Substitutions in a minibinder against a Hydrogenophaga chaperone

A loop histidine, with binder side chains gathered around it, marked the site on the target, a type III secretion system chaperone from Hydrogenophaga. All structures and changes in binding described here were computed, not measured.

Target sequence: MHPSELERCLQQAAELSGIHALLRHPEHDDMWSVVLDGSAVLYAESEPARGRLSLWAELGLLADPQQRDAVHGLMARYAASVERSRIVLGDAGVYELHSHWPLRPGRPADLAALFDHIAPVVHSWREILARPPVERPPPATLDACLAELAVRYCV

Starting binder, 66 residues: MSRKEIREKLYKLPEIIIFLKKHGVTPLNSDKARITEKNGVTYAEIEKDSYDEVVEELEELKEELE

Predicted structure:
Amino acid sequence: MHPSELERCLQQAAELSGIHALLRHPEHDDMWSVVLDGSAVLYAESEPARGRLSLWAELGLLADPQQRDAVHGLMARYAASVERSRIVLGDAGVYELHSHWPLRPGRPADLAALFDHIAPVVHSWREILARPPVERPPPATLDACLAELAVRYCV
Amino acid sequence: MSRKEIREKLYKLPEIIIFLKKHGVTPLNSDKARITEKNGVTYAEIEKDSYDEVVEELEELKEELE
């Protein structure tokens, strides 16, 4: 896919979805910021040699270290249930959501659906990670979050 | 490009754009920056040599609205 064609797809997808802004990188014409609902930012990078648009968002730091094993378990279950998305631990302990969109067939409607899918997922993971330390986290809250993510993003 | 470099170059502009949209501020257009709105989406393309200057001007505008 030609770079100008990709930018048109991004613009069309943005206008078909709930995103607020599409910002071109000042030095690289193969990179953009996508401003999602809830003040989240999705970064986009074209990888034509791999036939895809790479997408990633910062989710934040884990606020309660005592929840690390439970949160990592939830992330592993999410990755197993969602085909094109995964969560990694990046630099300085910042968790990142990674996804991708195939340049072939390169349909703007599919990219728009992906933007609409990613936005609430980013918000939910930011909420999970930002939960403050508690003496005893309620099991029902964790289970409810897992069930909501599985239903909402596997359908 | 590394993710650190991407974050450093794009970090402030999204936050400023969100704030300006929330306050209904008219998009800025000039020879150095093309900021437009279509169908509820803000588009921004800023000359790389003017990026820091444009971001500073938008930050000053944001501060005036706070």

That histidine was target His25. The binder's first helix ran past it and across the target's sheet, while its third strand formed backbone hydrogen bonds with target His20, Leu22 and Arg24. Each mutant carried substitutions in the template, meaning the best binder so far.

Mutant 1 combined p.Arg3Lys and p.Ile6Val. Binder Arg3 had touched target Trp56, Glu96 and His98, and Ile6 had rested on target Met31, Tyr43 and Trp56. For predicted binding, the pair was neutral, and the template stayed. Lys3 only grazed the old partners and Val6 kept just Met31, suggesting that the lost contacts contributed little.

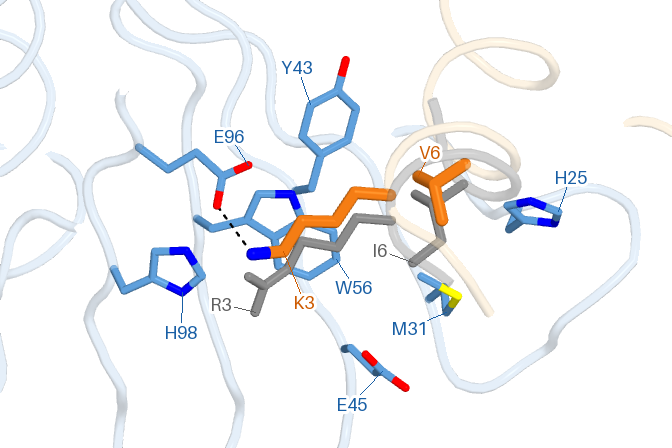
Substitutions p.Ile6Val and p.Arg3Lys, old side chains gray and new orange, with target Met31, Trp56 and Glu96 in blue. Throughout, dashed lines are the polar contacts of just the one model drawn; the text follows the consensus of the predictions, so the two can differ.

Mutant 2 carried p.Leu10Met and p.Lys48Glu. Binder Leu10 had lain against target His25 and Ser33, and loop residue Lys48 against target Pro26 and Glu27. Predicted affinity was flat, and neither was kept. Methionine, also hydrophobic, preserved leucine's contacts. Glu48 put a like charge beside target Glu27, perhaps tolerable in a loop.

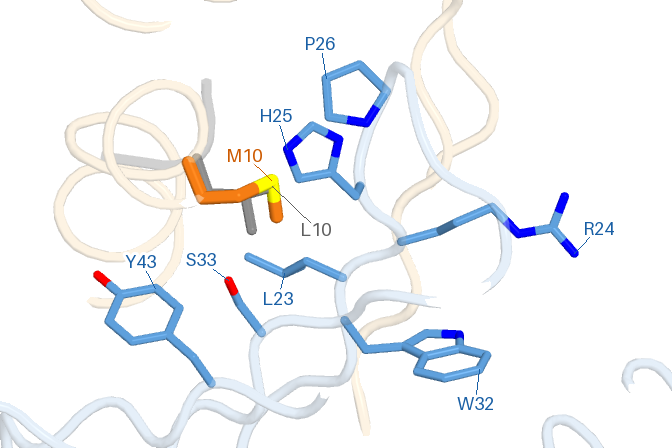
Substitution p.Leu10Met near target His25 and Ser33.

Mutant 3 introduced p.Arg3Trp and p.Gly40Leu. Binder Arg3 had formed a salt bridge with target Glu96, while loop residue Gly40 had brushed target His20. This variant was predicted to engage the target far less strongly than the template and was dropped. No reliable pose emerged. Tryptophan may have been too bulky, or the loop may have needed glycine's flexibility.

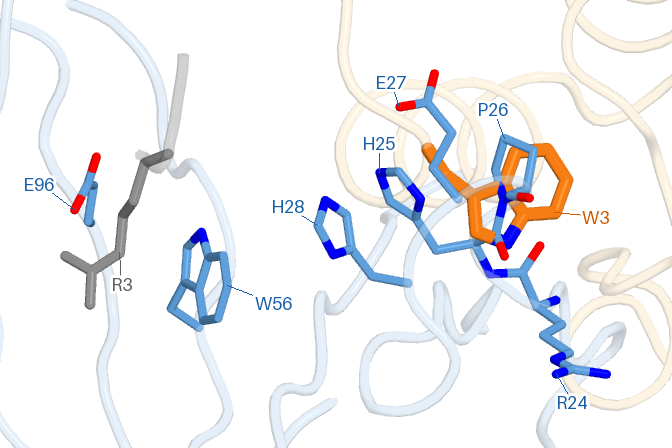
Substitution p.Arg3Trp, overlaid on the template's pose, with target His25, Trp56 and Glu96.

Mutant 4 paired p.Arg7Ala with p.Thr42Ser. Binder Arg7 had contacted target Tyr43 and Glu58, and strand residue Thr42 had lain along target His20, Ala21 and Leu22. The pair seemed to leave modelled affinity intact and was not adopted. Ala7 still met Tyr43, and the lost Glu58 salt bridge appeared dispensable. Ser42 preserved the strand pairing, which used backbone atoms.

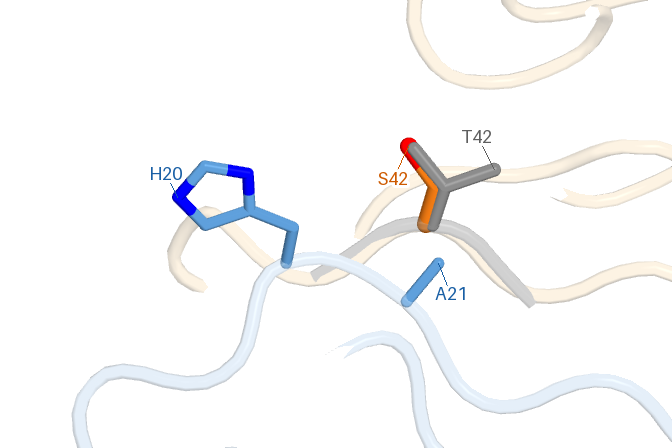
Substitution p.Thr42Ser beside target His20 and Ala21.

Mutant 5 carried p.Pro14Met and p.Lys48Tyr. In the binder's first helix, Pro14 had sat on target Leu23 and Val41, while Lys48 had met target Pro26 and Glu27. As far as computed binding went, the pair was severely detrimental and was discarded. The binder could not be placed with confidence. Crowding at either position was a possible cause.

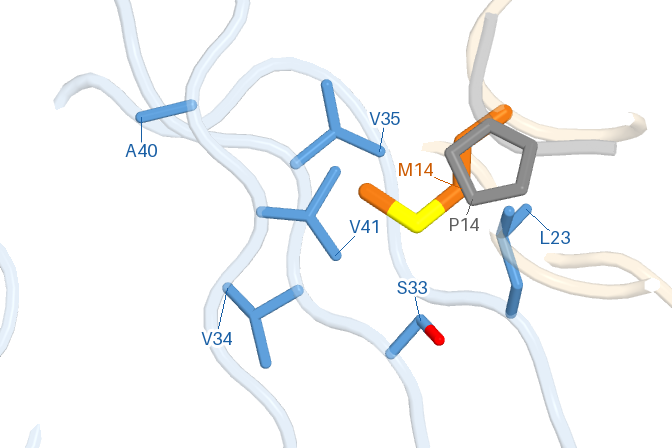
Substitution p.Pro14Met, superimposed on the template's pose, with target Leu23, Ser33 and Val41.

Mutant 6 combined p.Arg7Lys and p.Lys9His. Binder Arg7 and Lys9 had formed salt bridges with target Glu58 and Glu27, respectively. Expected affinity came out level, so the template stood. Lys7 kept its bridge, whereas His9 only leaned on target His25, suggesting that the Glu27 bridge was worth little.

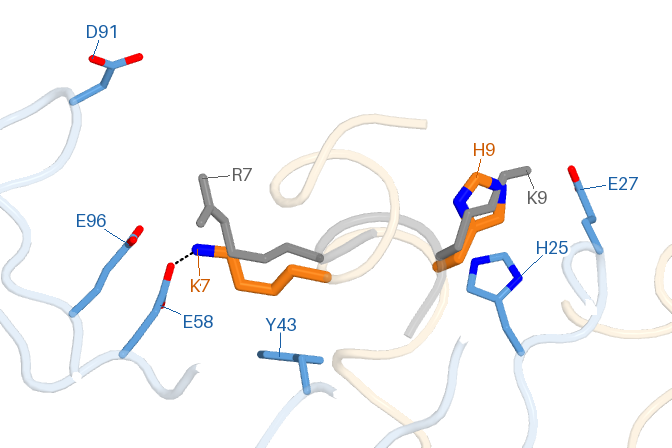
Substitutions p.Arg7Lys and p.Lys9His with target His25, Glu27 and Glu58.

Mutant 7 introduced p.Leu10Glu and p.Lys21His. Binder Leu10 had touched target His25 and Ser33, and Lys21 had hydrogen-bonded to the backbone of target His20. The variant was modelled to engage the target about as strongly as the template, which remained. Glu10 made no lasting contact, and His21 rested against His20. A new salt bridge from binder Lys38 to target Glu15 may have compensated.

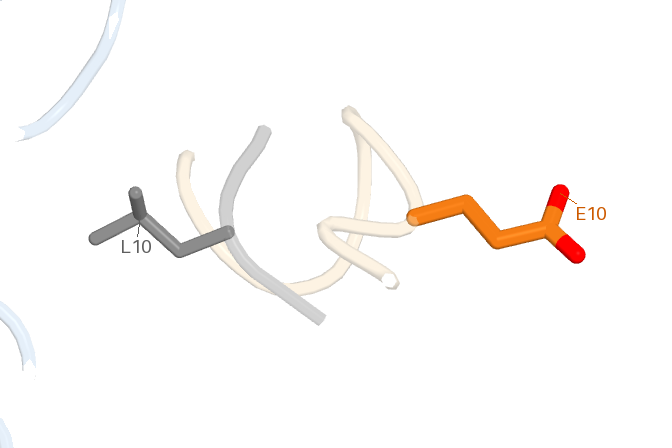
Substitution p.Leu10Glu, with the old binder overlaid on the new pose and no target residue near enough to draw.

Mutant 8 paired p.Lys9Glu with p.Tyr51Arg. Binder Lys9 had met target His25 and Glu27, and Tyr51, in the second helix, had covered target Pro26. Predicted affinity appeared unaffected, and neither was retained. Glu9 hydrogen-bonded to His25, possibly offsetting repulsion from Glu27, while Arg51 found no stable partner.

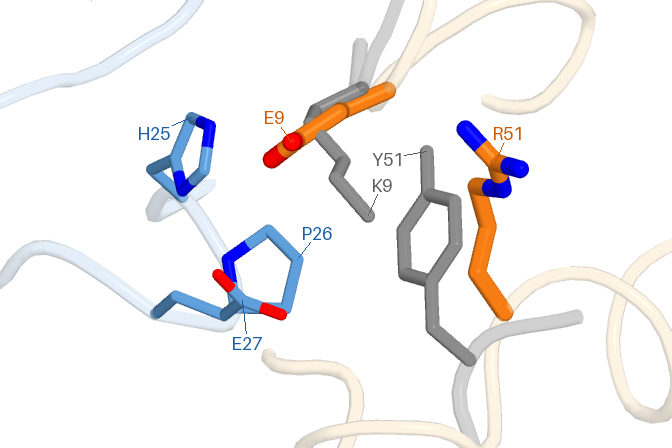
Substitutions p.Lys9Glu and p.Tyr51Arg around target His25, Pro26 and Glu27.

Mutant 9 carried p.Tyr11Ala in the first helix and p.Asp49Gly in a loop. Neither old residue had touched the target consistently. For predicted binding, the pair was beneficial, and this mutant became the template. Ala11 grazed target Tyr43, and the Gly49 backbone hydrogen-bonded to target Glu27, which lost its bridge to binder Lys9. Shedding an acid near Glu27 or a bulky ring from the helix could each have helped.

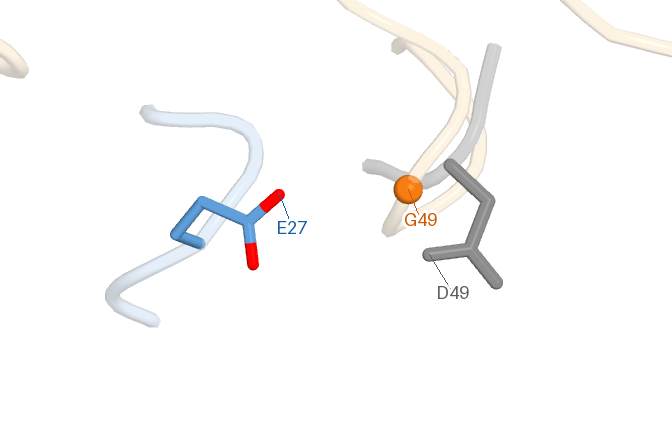
Substitution p.Asp49Gly beside target Glu27.

Mutant 10 combined p.Pro14Ser and p.Lys21Arg. Binder Pro14 had rested on target Leu23 and Val41, while Lys21 by now scarcely reached target His20. Predicted affinity went sharply up, and both entered the template. Ser14 hydrogen-bonded to target Ser33 and still touched Val41. Arg21 lay against His20 and bonded to its backbone, and binder Leu10 gained target Met31. Serine plausibly relieved proline's strain on the helix while supplying a small polar partner, although this mutant did not separate the substitutions.

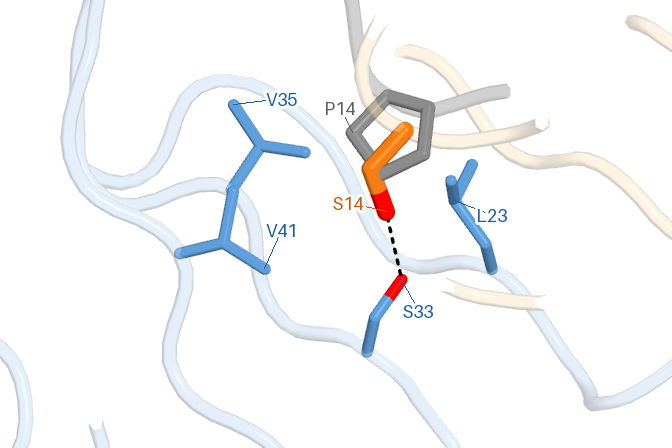
Substitution p.Pro14Ser among target Leu23, Ser33, Val35 and Val41.

Mutant 11 introduced p.Ile18Met and p.Thr42His. Binder Ile18 had touched target Val35 and Gly38, and Thr42 had paired with target His20 and Leu22. The variant was predicted to engage less strongly than the template and was set aside. Met18 additionally reached target Ser39 and Val41, and His42 kept the pairing, so the contacts did not explain the decline.

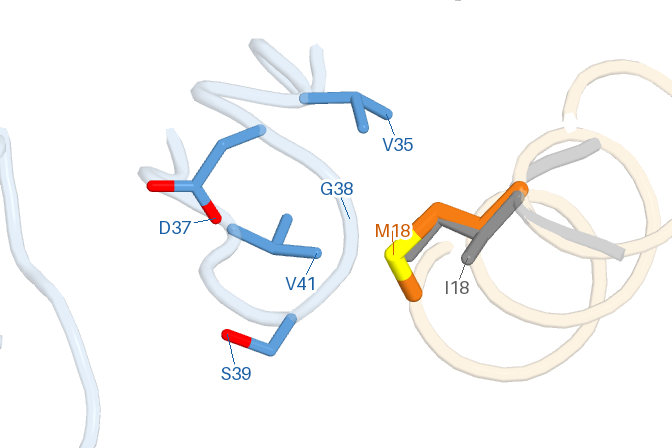
Substitution p.Ile18Met with target Val35, Gly38, Ser39 and Val41.

Mutant 12 paired p.Arg3Leu with p.Arg21Lys. In this template, binder Arg3 had bridged to target Glu45, and Arg21 had held target His20. The pair seemed to preserve computed affinity, and the template was unchanged. Leu3 lost contact, while Lys21 reproduced arginine's interactions. Tolerance of this reversion pointed to Ser14 as the likelier source of the earlier gain.

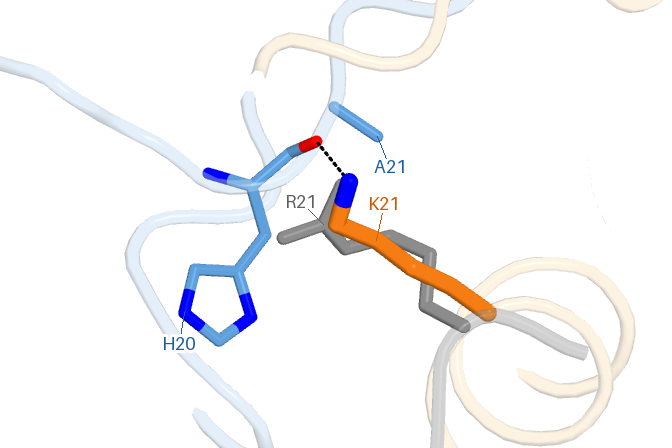
Substitution p.Arg21Lys next to target His20 and Ala21.

Mutant 13 carried p.Leu10Asp and p.Tyr51Phe. Binder Leu10 had become enclosed by target His25, Met31, Trp32, Ser33 and Tyr43, and Tyr51 still met target Pro26. In terms of modelled binding, the pair was highly detrimental and was rejected. Phe51 kept Pro26. Asp10 touched His25 and hydrogen-bonded to Ser33, while binder Ser14 lost its own bond there. An acid had been tolerated in mutant 7, so the cost probably arose from placing a charge in what was now a snugger site.

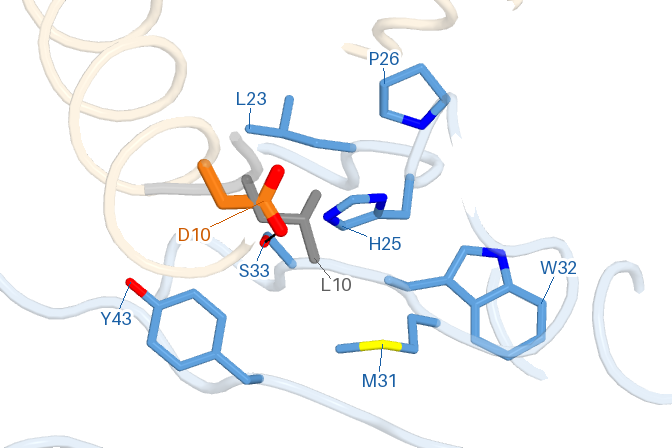
Substitution p.Leu10Asp amid target His25, Met31, Trp32 and Ser33.

Mutant 14 combined p.Arg21Ser and p.Tyr43Trp. Binder Arg21 had held target His20, and binder Tyr43, on the third strand, had touched target Gln11, Ala14 and Leu22 and hydrogen-bonded to target Glu15. Expected affinity was down, and the template stood. Ser21 lost contact, and Trp43 lay against target Glu7, Gln11, Leu22 and Arg24 without the Glu15 bond. Either serine's short reach or the missing tyrosine hydroxyl might have been responsible.

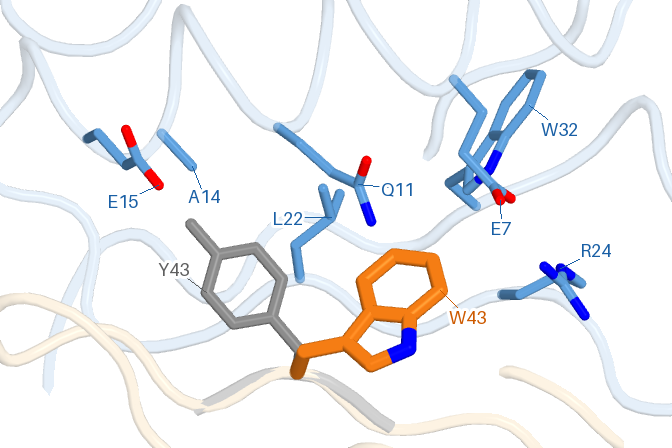
Substitution p.Tyr43Trp with target Gln11, Glu15, Leu22 and Arg24.

Mutant 15 introduced p.Leu10Glu and p.Lys48Gln. Binder Leu10 had occupied the site around target Met31 and Trp32, and Lys48 had touched target Glu27 and bridged to target Asp29. The variant was computed to engage far more weakly than the template and was dropped. No trustworthy pose was available. Charge at the now enclosed position 10 was again the suspect, though losing the lysine could have contributed.

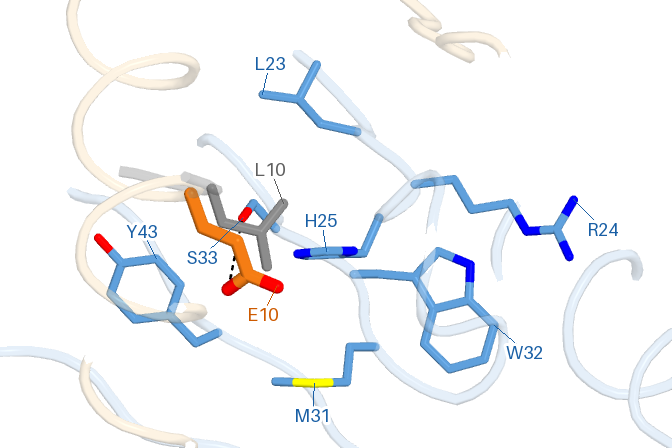
Substitution p.Leu10Glu with target His25, Met31, Trp32 and Ser33.

Mutant 16 paired p.Glu45Asp with p.Tyr51Ile. Binder Glu45, on the third strand, had formed a salt bridge with target Arg24, and Tyr51 had rested on target Pro26. The pair seemed to enhance predicted affinity and was carried into the template. The shorter Asp45 lost contact, while Ile51 met both target His25 and Pro26. A closer hydrophobic fit against that loop may have outweighed the lost bridge, but neither substitution was tested alone.

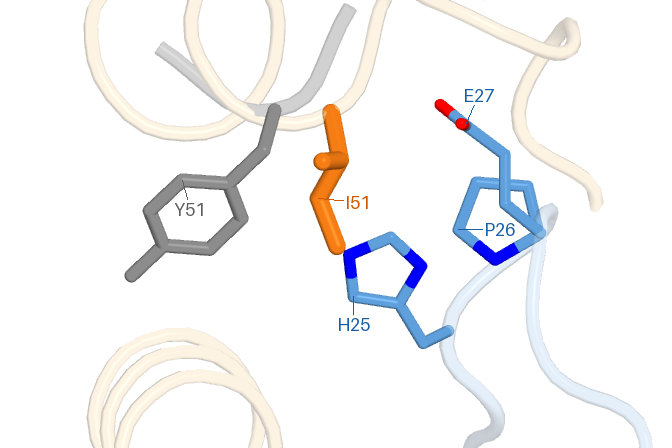
Substitution p.Tyr51Ile beside target His25, Pro26 and Glu27.

Mutant 17 carried p.Ala11Gln and p.Thr42Val. Binder Ala11 had sat against target Tyr43, and Thr42 along target His20, Ala21 and Leu22. For expected binding, the pair was strongly detrimental and was not kept. Val42 preserved the strand pairing, Gln11 touched target Val41, and binder Leu10 lost target Arg24 and Met31. The longer glutamine may have displaced the helix, although a cost from removing threonine's hydroxyl could not be excluded.

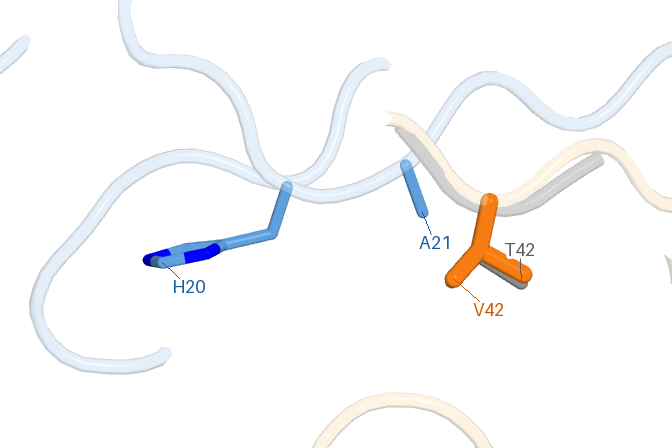
Substitution p.Thr42Val near target His20 and Ala21.

Mutant 18 combined p.Arg3Leu and p.Leu10Ile. Binder Arg3 had bridged to target Asp30 and Glu45, and Leu10 had nestled among target Arg24, His25, Met31 and Trp32. Modelled affinity fell, and the template remained. Both new side chains only skimmed the target. Since p.Arg3Leu had been tolerated on an earlier template, isoleucine's branching close to the backbone was the likelier problem.

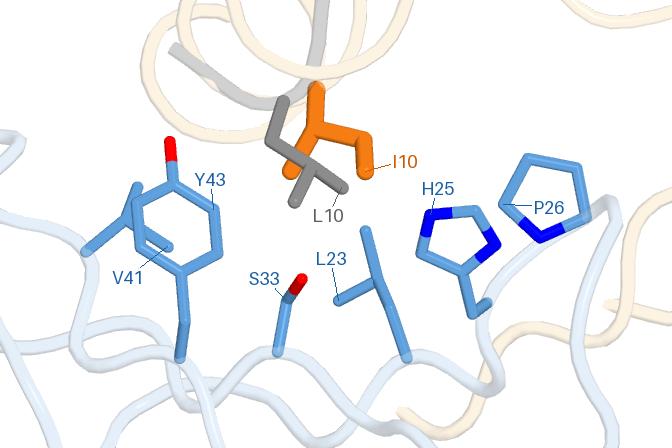
Substitution p.Leu10Ile, with the old binder superimposed on the new pose, near target Leu23, His25 and Ser33.

Mutant 19 introduced p.Leu13Ala and p.Asn39Phe. Binder Leu13 had leaned on target Leu23, and loop residue Asn39 had hydrogen-bonded to target Glu15. The variant was predicted to engage much less strongly than the template and was discarded. Its pose was too uncertain to interpret. Alanine offered less hydrophobic surface and phenylalanine no side-chain hydrogen bond, so either could have mattered.

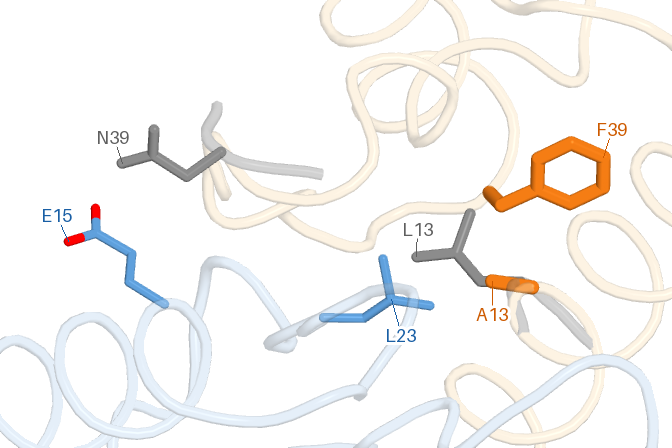
Substitutions p.Leu13Ala and p.Asn39Phe with target Glu15 and Leu23.

The best design overall was mutant 16, carrying p.Tyr11Ala, p.Pro14Ser, p.Lys21Arg, p.Glu45Asp, p.Asp49Gly and p.Tyr51Ile. Its predicted binding was far better than that of the starting binder, and its interface was modelled with confidence.

Final binder sequence: MSRKEIREKLAKLSEIIIFLRKHGVTPLNSDKARITEKNGVTYADIEKGSIDEVVEELEELKEELE

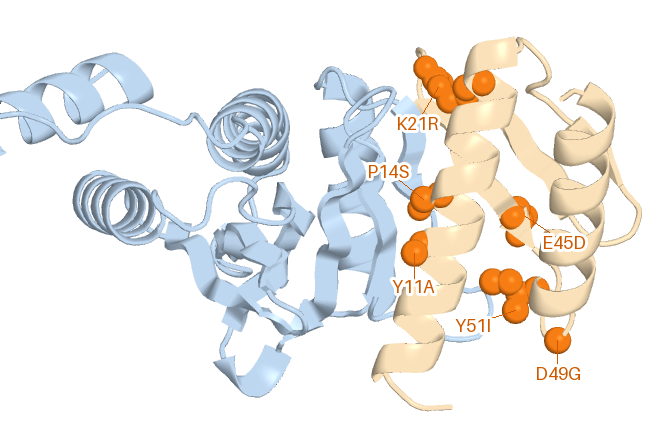
The whole final complex, target pale blue and binder pale orange, with side chains that differ from the start as orange spheres.

Taken together, the predictions favored a helix seated closely on the target's sheet. Binder position 10 suited leucine, against target His25, Met31 and Trp32. Small residues were favored nearby, with alanine at 11 facing target Tyr43 and serine at 14 bonding to target Ser33. Hydrophobic binder Leu13, Ile17 and Ile18 covered target Leu23 and Val35, and either arginine or lysine at 21 reached the backbone of target His20.

Outside the helix, the favored design paired its strand with target His20 and Leu22 through binder Thr42, and offered target Glu15 hydrogen bonds from binder Asn39 and Tyr43. Glycine at 49 and isoleucine at 51 met the target loop from His25 to Glu27. Salt bridges from binder positions 3, 7, 9 and 45 appeared expendable.

The predictions disfavored an acid or isoleucine at binder position 10 once that site had tightened. They also disfavored mutants that added bulk at 3, 11, 14, 39, 40 or 43, shortened 13 or 21 to alanine or serine, or put histidine or valine at 42, although each of these warnings rested on paired substitutions.